The target was a Streptomyces protein annotated as containing a polyketide synthase-like phosphopantetheine-binding domain. The sequence used may represent only one domain of it.

Target sequence: MDRATAAAALRSGDADRSAHAAAYLRALLAGCLGTTPDHVTLERPLEAQGFDSVTVAGISVLIEEDLGVRVPIAELARTGLGELARRLASATRTDEGEAGADGPVDRSR

Starting minibinder, 65 residues: SPTRAEQMAIDDPTLEQGIRNFRAVLEMLKREGDPRMTDAAIERLLRKSRRAVEEHFAAERAARQ

Predicted complex (target, then binder):
Amino acid sequence: MDRATAAAALRSGDADRSAHAAAYLRALLAGCLGTTPDHVTLERPLEAQGFDSVTVAGISVLIEEDLGVRVPIAELARTGLGELARRLASATRTDEGEAGADGPVDRSR
Amino acid sequence: SPTRAEQMAIDDPTLEQGIRNFRAVLEMLKREGDPRMTDAAIERLLRKSRRAVEEHFAAERAARQ
């Protein structure tokens, strides 16, 4: 799943928000590293993967542009990326989040 | 006195190299087909990234005093 598709899925409010946020991070970092998403680990923070502080700041700016979520640089650098994915899933507003929260997706209630 | 990490990292060679590195990342994302990653968007993102770095190290400098 590419970066733009994962970001759109997260913003659409589909189920599996944490999975979409993780897919977003894998795709973003794969592009930054010149590799495939399968080779990106989410078990370690960005600072442990060889990114310099300017690149970490740039990733923070990209996340804000893509998802509307501000992540402080120090937090982004030190937070395990799996935990970051969960935080992004929780913090990213959906395209319909401003009007109402829970109407059309309730299938099992 | 400031340590090597707290020499503000605003040293032009370090910051300029980091900006150059991130530009290469953005150019790669553009080549992979992201239609929002135009030349104008890359320049805007680089300016935002430079500001974010400068604000971060200014805040760290203030915290040390």
């Amino acid at each position: 799943m590419d970066r733009a598709t994962a970001a759109a899925a997260l913003r659409s409010g589909d189920a599996d928000r944490s999975a979409h946020a993780a897919a977003y991070l894998r795709a973003l970092l794969a592009g930054c590293l010149g590799t495939t998403p399968d080779h990106v680990t989410l078990e370690r923070p960005l600072e442990a993967q060889g990114f310099d502080s300017v690149t970490v700041a740039g990733i923070s700016v990209l996340i804000e542009e893509d998802l509307g979520v501000r992540v402080p640089i120090a937090e982004l650098a030190r937070t395990g990326l799996g935990e970051l994915a969960r935080r992004l899933a929780s913090a990213t507003r959906t395209d319909e989040g401003e009007a109402g929260a829970d109407g059309p997706v309730d299938r099992s209630r | 006195s400031p340590t090597r990490a707290e020499q503000m990292a605003i040293d032009d060679p370090t910051l300029e190299q980091g900006i150059r590195n991130f530009r290469a990342v953005l150019e790669m994302l553009k080549r992979e087909g992201d239609p929002r990653m135009t030349d104008a968007a890359i320049e805007r993102l680089l300016r935002k990234s430079r500001r974010a770095v400068e604000e971060h190290f200014a805040a760290e400098r203030a915290a040390r005093q």

The site was largely helical. On the target, small residues such as Gly31, Cys32 and Gly58 lay alongside the hydrophobic Val54, Val61, Leu62 and Ile73 and the charged Arg3, Asp52 and Glu65. The starting binder met this surface with two helices and the loop between them. All structures and outcomes described here were computed, and no binding was measured.

## Design 1: positions 13 and 29

Pro13Ala + Leu29Ala outperformed the starting sequence in silico and became the parent sequence, the base for further substitutions. Both positions lay in the binder's first helix. Residue 13 had no stable target contact as either proline or alanine, while shortening Leu29 removed its packing against target Gly31. Elsewhere, binder Ser49 came to rest on target Ala57.

These contacts did not readily explain the gain. Alanine may have supported the helix better than proline, but the two substitutions were not separated here.

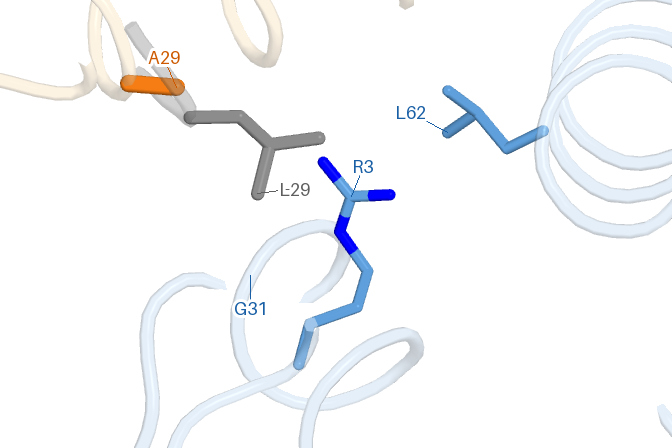
Leu29Ala, with the old side chain in gray, the new one in orange, and target Arg3, Gly31 and Leu62 in blue. Only one of the repeated predictions is pictured each time, with dashes for its possible hydrogen bonds; the discussion ignores those that don't recur across predictions.

## Design 2: position 18

Gly18Ser underperformed the parent sequence by a wide margin in silico and was dropped. In the first helix, glycine had only grazed target Asp52 and Val54, whereas serine pressed against Val54. The helix probably passed too close to the target here to accommodate even a small side chain comfortably.

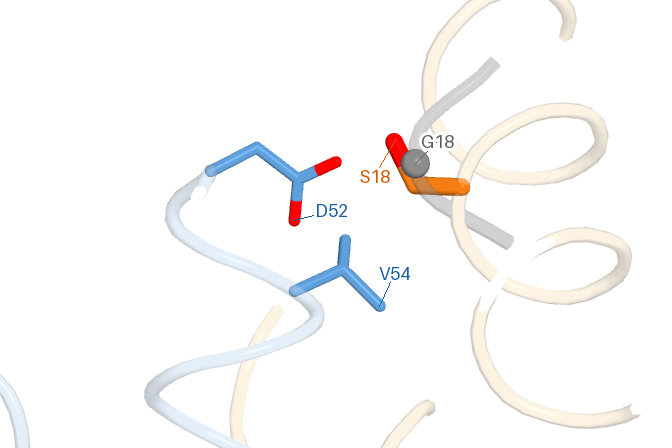
Gly18Ser beside target Asp52 and Val54.

## Design 3: positions 25, 36, 44 and 48

With Val25Ala + Arg36Lys + Arg44Lys + Lys48Leu, the design underperformed in silico, and none of the four was kept. Binder Ala25 lost valine's packing on target Cys32. In the loop, Arg36 had sat near the like-charged target Arg3, and its replacement made no lasting contact. In the second helix, Lys44 preserved the salt bridge to target Glu65, while Leu48 still touched target Val61 but could not form lysine's bridge to Glu65. Lost packing and lost charge pairing were both plausible costs.

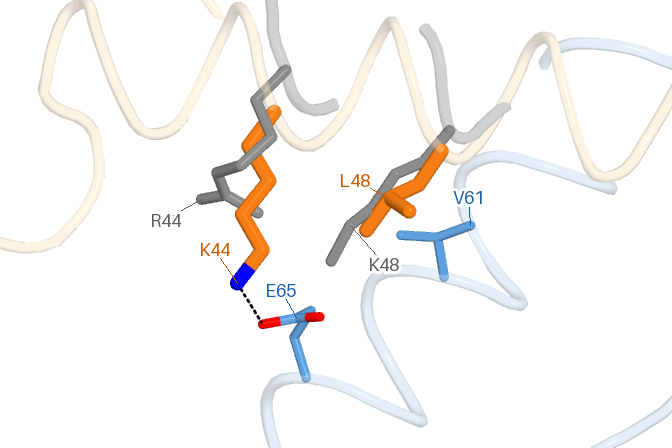
Lys48Leu and Arg44Lys with target Val61 and Glu65.

## Design 4: position 22

Phe22Tyr underperformed severely in silico, so phenylalanine stayed. Both rings reached from the first helix to target Thr55 and Gly58, and tyrosine added a hydrogen bond to the Gly58 backbone. Burying a hydroxyl requires extra room and strips away its water, costs that the new bond may not have repaid.

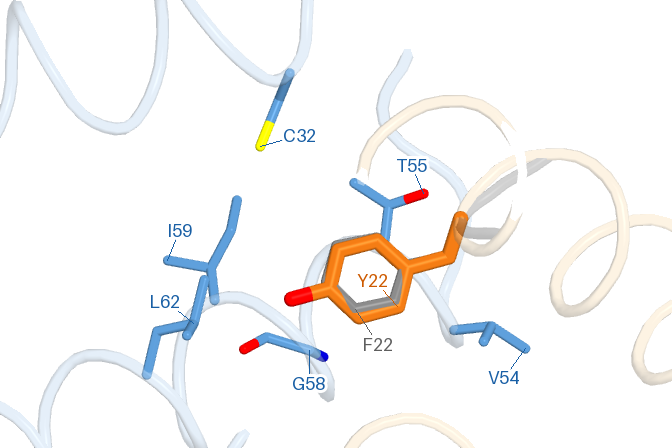
Phe22Tyr among target Cys32, Val54, Thr55, Gly58, Ile59 and Leu62.

## Design 5: position 45

Leu45Met outperformed the parent sequence in silico and was carried forward. Leucine in the second helix had rested on target Leu62, while methionine lay against target Val61 and Glu65. The first helix gained packing too, with binder Phe22, Val25 and Leu26 meeting target Ile59, Gly31 and Leu62, respectively, although binder Asn21 lost its hydrogen bond to target Asp52. The flexible, unbranched methionine may have let both helices settle more closely.

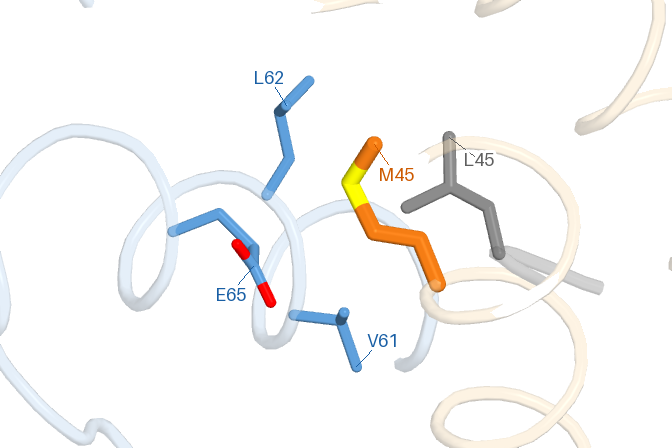
Leu45Met with target Val61, Leu62 and Glu65.

## Design 6: positions 49 and 52

The pair Ser49Phe + Ala52Leu outperformed in silico, and both joined the parent sequence. The two small residues in the second helix had only skimmed the surface. Phe49 now covered target Val54, Ala57 and Gly58, and Leu52 fitted against target Ala57 and Ile73. Binder Phe22 exchanged target Ile59 for Val61, and target Val54 gained binder Phe57 while losing binder Ile19.

Alanine and glycine leave shallow hollows on a helix, so larger nonpolar partners probably filled unused space. Neither substitution could be credited alone.

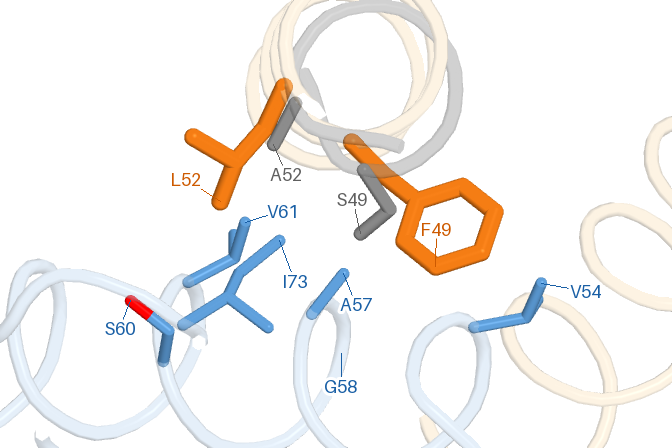
Ser49Phe and Ala52Leu facing target Val54, Ala57, Gly58, Ser60, Val61 and Ile73.

## Design 7: positions 14, 34, 36 and 48

Thr14Tyr + Asp34Gln + Arg36Gln + Lys48Val underperformed in silico and was set aside. Binder Tyr14 gained a hydrogen bond to target Asp52, but the loop largely let go. Gln34 lacked aspartate's salt bridge to target Arg3 and contact with target Ala4, and Gln36 lacked arginine's packing on target Arg11 and hydrogen bond to the target Glu65 backbone. Binder Val48 scarcely reached target Val61, and binder Val25, Leu26 and Leu52 also lost packing. These losses apparently outweighed any relief from removing loop charges near like charges on the target.

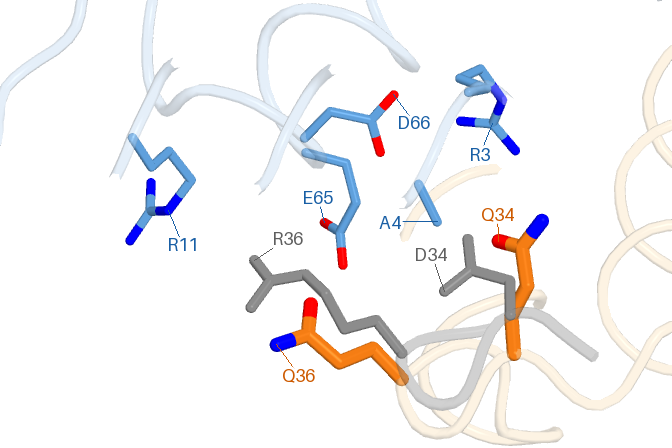
Asp34Gln and Arg36Gln near target Arg3, Ala4, Arg11, Glu65 and Asp66.

## Design 8: position 52

Leu52Lys roughly matched the parent sequence in silico and was not adopted. Leucine's contacts with target Ala57 and Ile73 gave way to packing on target Ser60 and Val61 and a salt bridge to target Glu64, which also paired with binder Lys48. However, the new lysine sat close to the positive target Arg70. The gains and costs seemed to cancel.

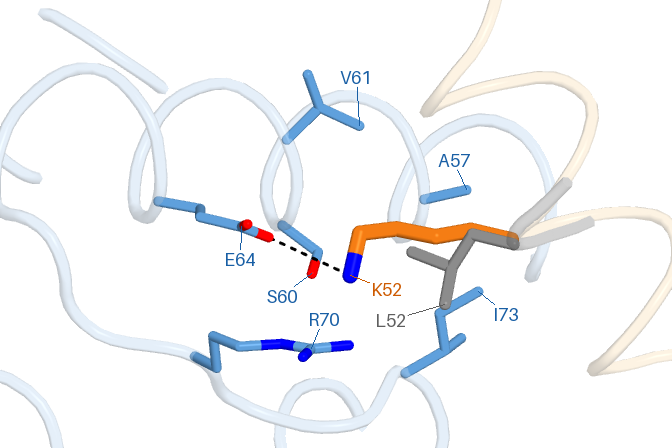
Leu52Lys with target Ala57, Ser60, Val61, Glu64, Arg70 and Ile73.

## Design 9: position 29

The reversion Ala29Leu underperformed in silico, leaving alanine in place. Alanine had lightly brushed target Arg3, whereas leucine lay against target Leu62. The added hydrophobic contact did not explain the decline, but the result suggested that shortening this residue had contributed in design 1.

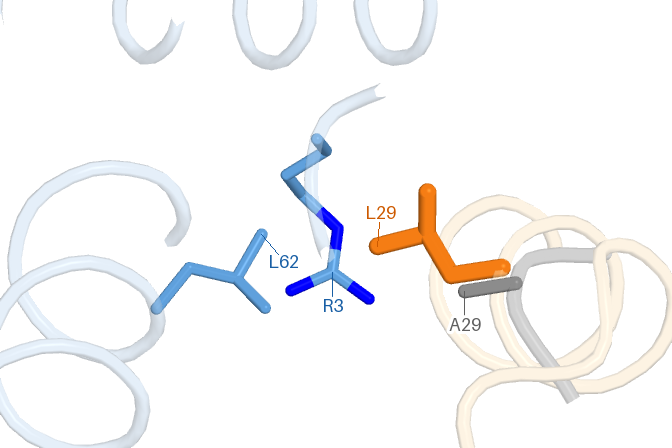
Ala29Leu near target Arg3 and Leu62.

## Design 10: positions 41, 44, 45 and 48

Ala41Lys + Arg44Tyr + Met45Arg + Lys48Tyr greatly underperformed in silico and was discarded. In the parent sequence, this stretch of the second helix had supplied a salt bridge from Arg44 to target Glu65 and packing from Met45 and Lys48 on target Val61. The altered binder could not be placed reliably on the target, so its contacts could not be read. Putting a charge at the hydrophobic position 45 was one possible cause.

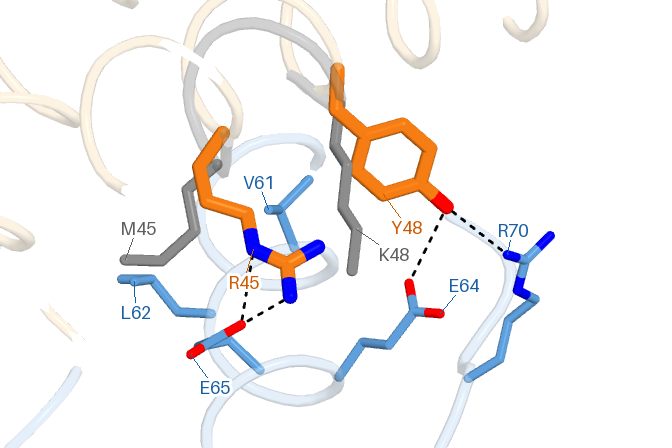
Lys48Tyr and Met45Arg with target Val61, Leu62, Glu64, Glu65 and Arg70.

## Design 11: positions 36 and 44

The design carrying Arg36Met + Arg44Lys underperformed in silico, and both arginines were retained. Met36 lost the loop's packing on target Arg11 and its hydrogen bond to the target Glu65 backbone. Lys44 made only glancing contact with Glu65 in place of a salt bridge, although binder Lys48 gained a bridge to target Glu64. Methionine cannot donate arginine's side-chain hydrogen bonds, a plausible cost. Lysine at 44 had held its bridge in design 3, so its behavior appeared to depend on context.

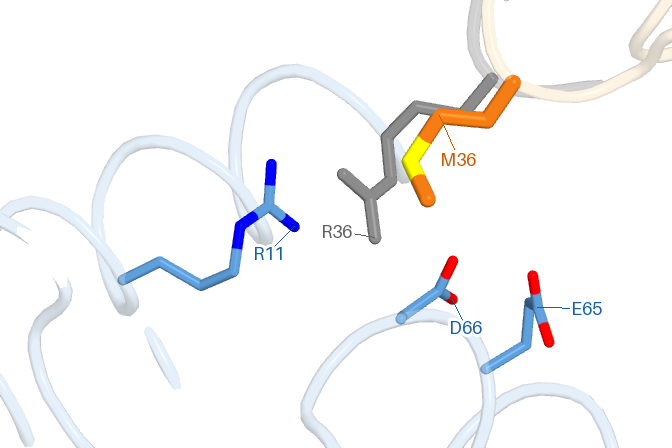
Arg36Met beside target Arg11, Glu65 and Asp66.

## Design 12: positions 20, 25, 29 and 56

Arg20Ala + Val25Phe + Ala29Leu + His56Leu outperformed in silico, and all four entered the parent sequence. Binder residue 20 had no stable target contact before or after. Phe25 spanned target Gly31 and Cys32, where valine had packed only on Cys32. Leu29 met target Leu62, and Leu56 kept histidine's contact with target Ser53 but not with Ile73. Target Leu62 gained binder Met45 while losing binder Phe22 and Leu26, and binder Lys48 paired with target Glu64.

A broad ring plausibly suited the flat surface around target Gly31, though it was not tested alone. Leucine at 29 had hurt in design 9, so it either fitted better among its new neighbors or was carried by them.

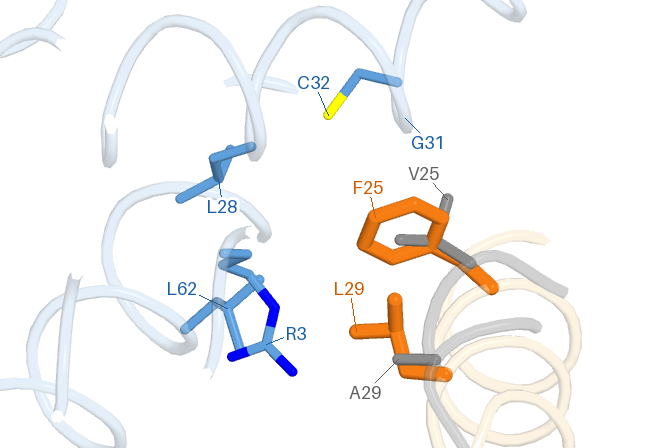
Val25Phe and Ala29Leu with target Arg3, Leu28, Gly31, Cys32 and Leu62.

## Design 13: positions 18 and 25

In silico, Gly18Tyr + Phe25Ile underperformed the parent sequence, which stayed unchanged. Binder Tyr18 leaned on target Val54, and binder Val53 lost its contact there. Ile25 gave up the ring's hold on target Gly31 and Cys32. Target Leu62 regained binder Phe22 and Leu26 but lost Met45, and binder Leu52 settled on target Ala57. Crowding at 18, as suspected in design 2, or loss of the ring could have accounted for the result.

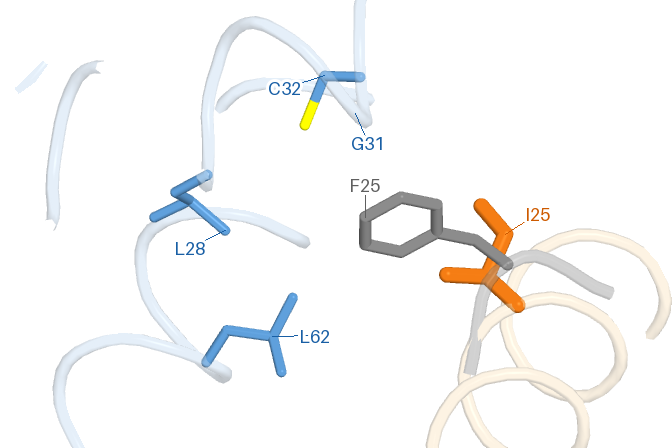
Phe25Ile near target Leu28, Gly31, Cys32 and Leu62.

## Design 14: positions 29 and 52

Leu29Phe + Leu52Trp came out about level in silico and was not carried forward. Binder residue 29 switched from target Leu62 to target Arg3. Leu52 had by now been only loosely engaged, whereas tryptophan spread over target Ser60, Val61, Glu64 and Arg70. Binder Asp34 gained target Ala4 and moved away from target Asp66, while binder Val53 lost target Val54. The extra bulk brought no clear predicted benefit.

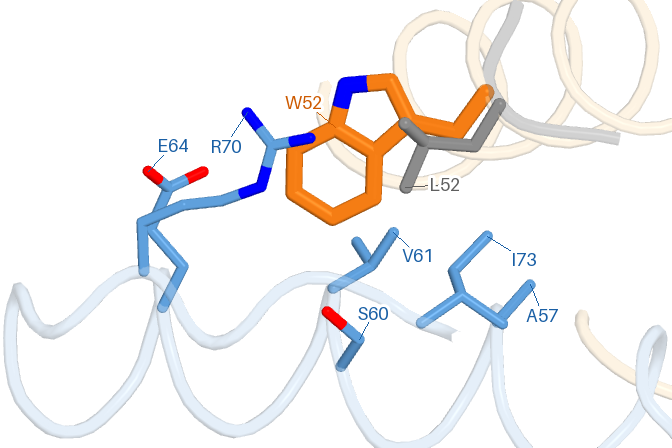
Leu52Trp with target Ala57, Ser60, Val61, Glu64, Arg70 and Ile73.

## Design 15: positions 25, 34, 36 and 52

Phe25Tyr + Asp34Leu + Arg36Pro + Leu52Ala underperformed in silico and was rejected. Binder Tyr25 only brushed the patch that phenylalanine had covered, and Ala52 remained marginal. In the loop, Leu34 lost the salt bridge to target Arg3, and Pro36 lost the contacts with target Arg11 and Glu65. Binder Phe22 regained target Leu62, apparently too little to offset the looser ring and loop.

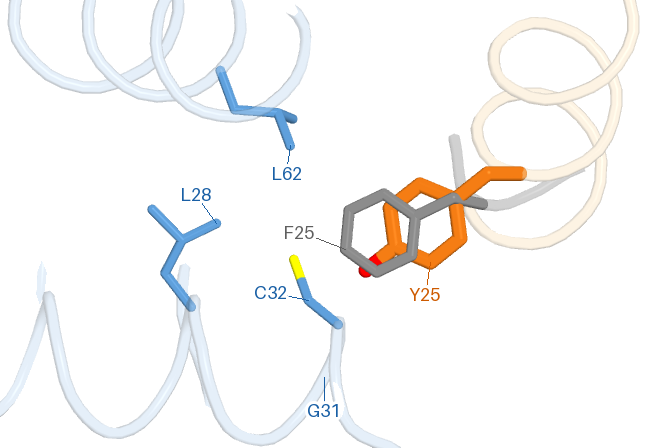
Phe25Tyr beside target Leu28, Gly31, Cys32 and Leu62.

## Design 16: positions 29 and 49

With Leu29Arg + Phe49Tyr, the design underperformed heavily in silico, and neither substitution was kept. Binder Arg29 gave up target Leu62 and placed a positive charge near target Arg3. Tyr49 still covered target Ala57 and Gly58 but traded packing on target Val54 for a hydrogen bond to its backbone. Binder Arg36 and Met45 lost their packing on target Arg11 and Leu62, respectively. Charge repulsion, a buried hydroxyl or both may have been responsible.

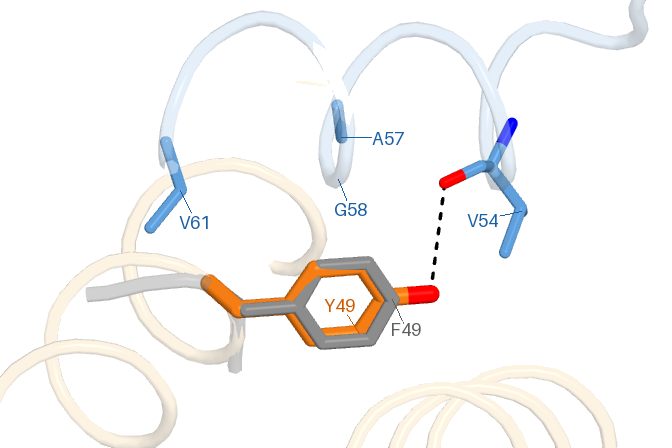
Phe49Tyr facing target Val54, Ala57, Gly58 and Val61.

## The resulting binder

Design 12 was the best overall. It far outperformed the starting sequence in silico, and its interface was predicted with confidence. It carried Pro13Ala + Arg20Ala + Val25Phe + Leu45Met + Ser49Phe + Ala52Leu + His56Leu, with position 29 back at its original leucine.

Final sequence: SPTRAEQMAIDDATLEQGIANFRAFLEMLKREGDPRMTDAAIERMLRKFRRLVEELFAAERAARQ

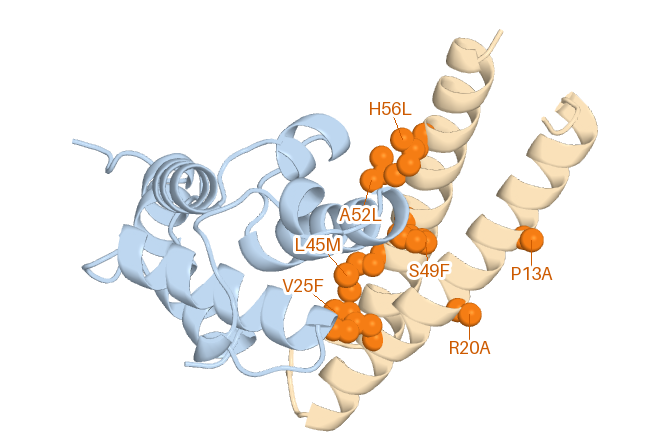
The final complex, with the target in pale blue, the binder in pale orange and the side chains that differ from the start as orange spheres.

The predictions favored phenylalanine rings laid over the target's small helical residues: binder Phe22 on target Gly58 and Val61, Phe25 on target Gly31 and Cys32, and Phe49 on target Val54, Ala57 and Gly58. They also favored a flexible methionine at binder position 45, against target Val61, Leu62 and Glu65. Binder Val53, Leu56 and Phe57 completed the nonpolar face around target Ser53 and Val54.

Around that face, the favored design kept charged partners. Binder Asp34, Arg44 and Lys48 paired with target Arg3, Glu65 and Glu64, respectively, and binder Arg36 bonded to the target Glu65 backbone. Support for these came only from grouped substitutions. Binder position 52 tolerated quite different large side chains, while the merit of leucine at 29 remained uncertain.

The predictions argued most directly against replacing binder Gly18 and against a hydroxyl on the ring at 22. With less certainty, since other substitutions came along, they disfavored tyrosine at 25 or 49, arginine at 29 or 45, and removal of the loop's charges. Every design whose new tyrosine formed a hydrogen bond underperformed, so close nonpolar fit was the better guide to predicted binding at this site.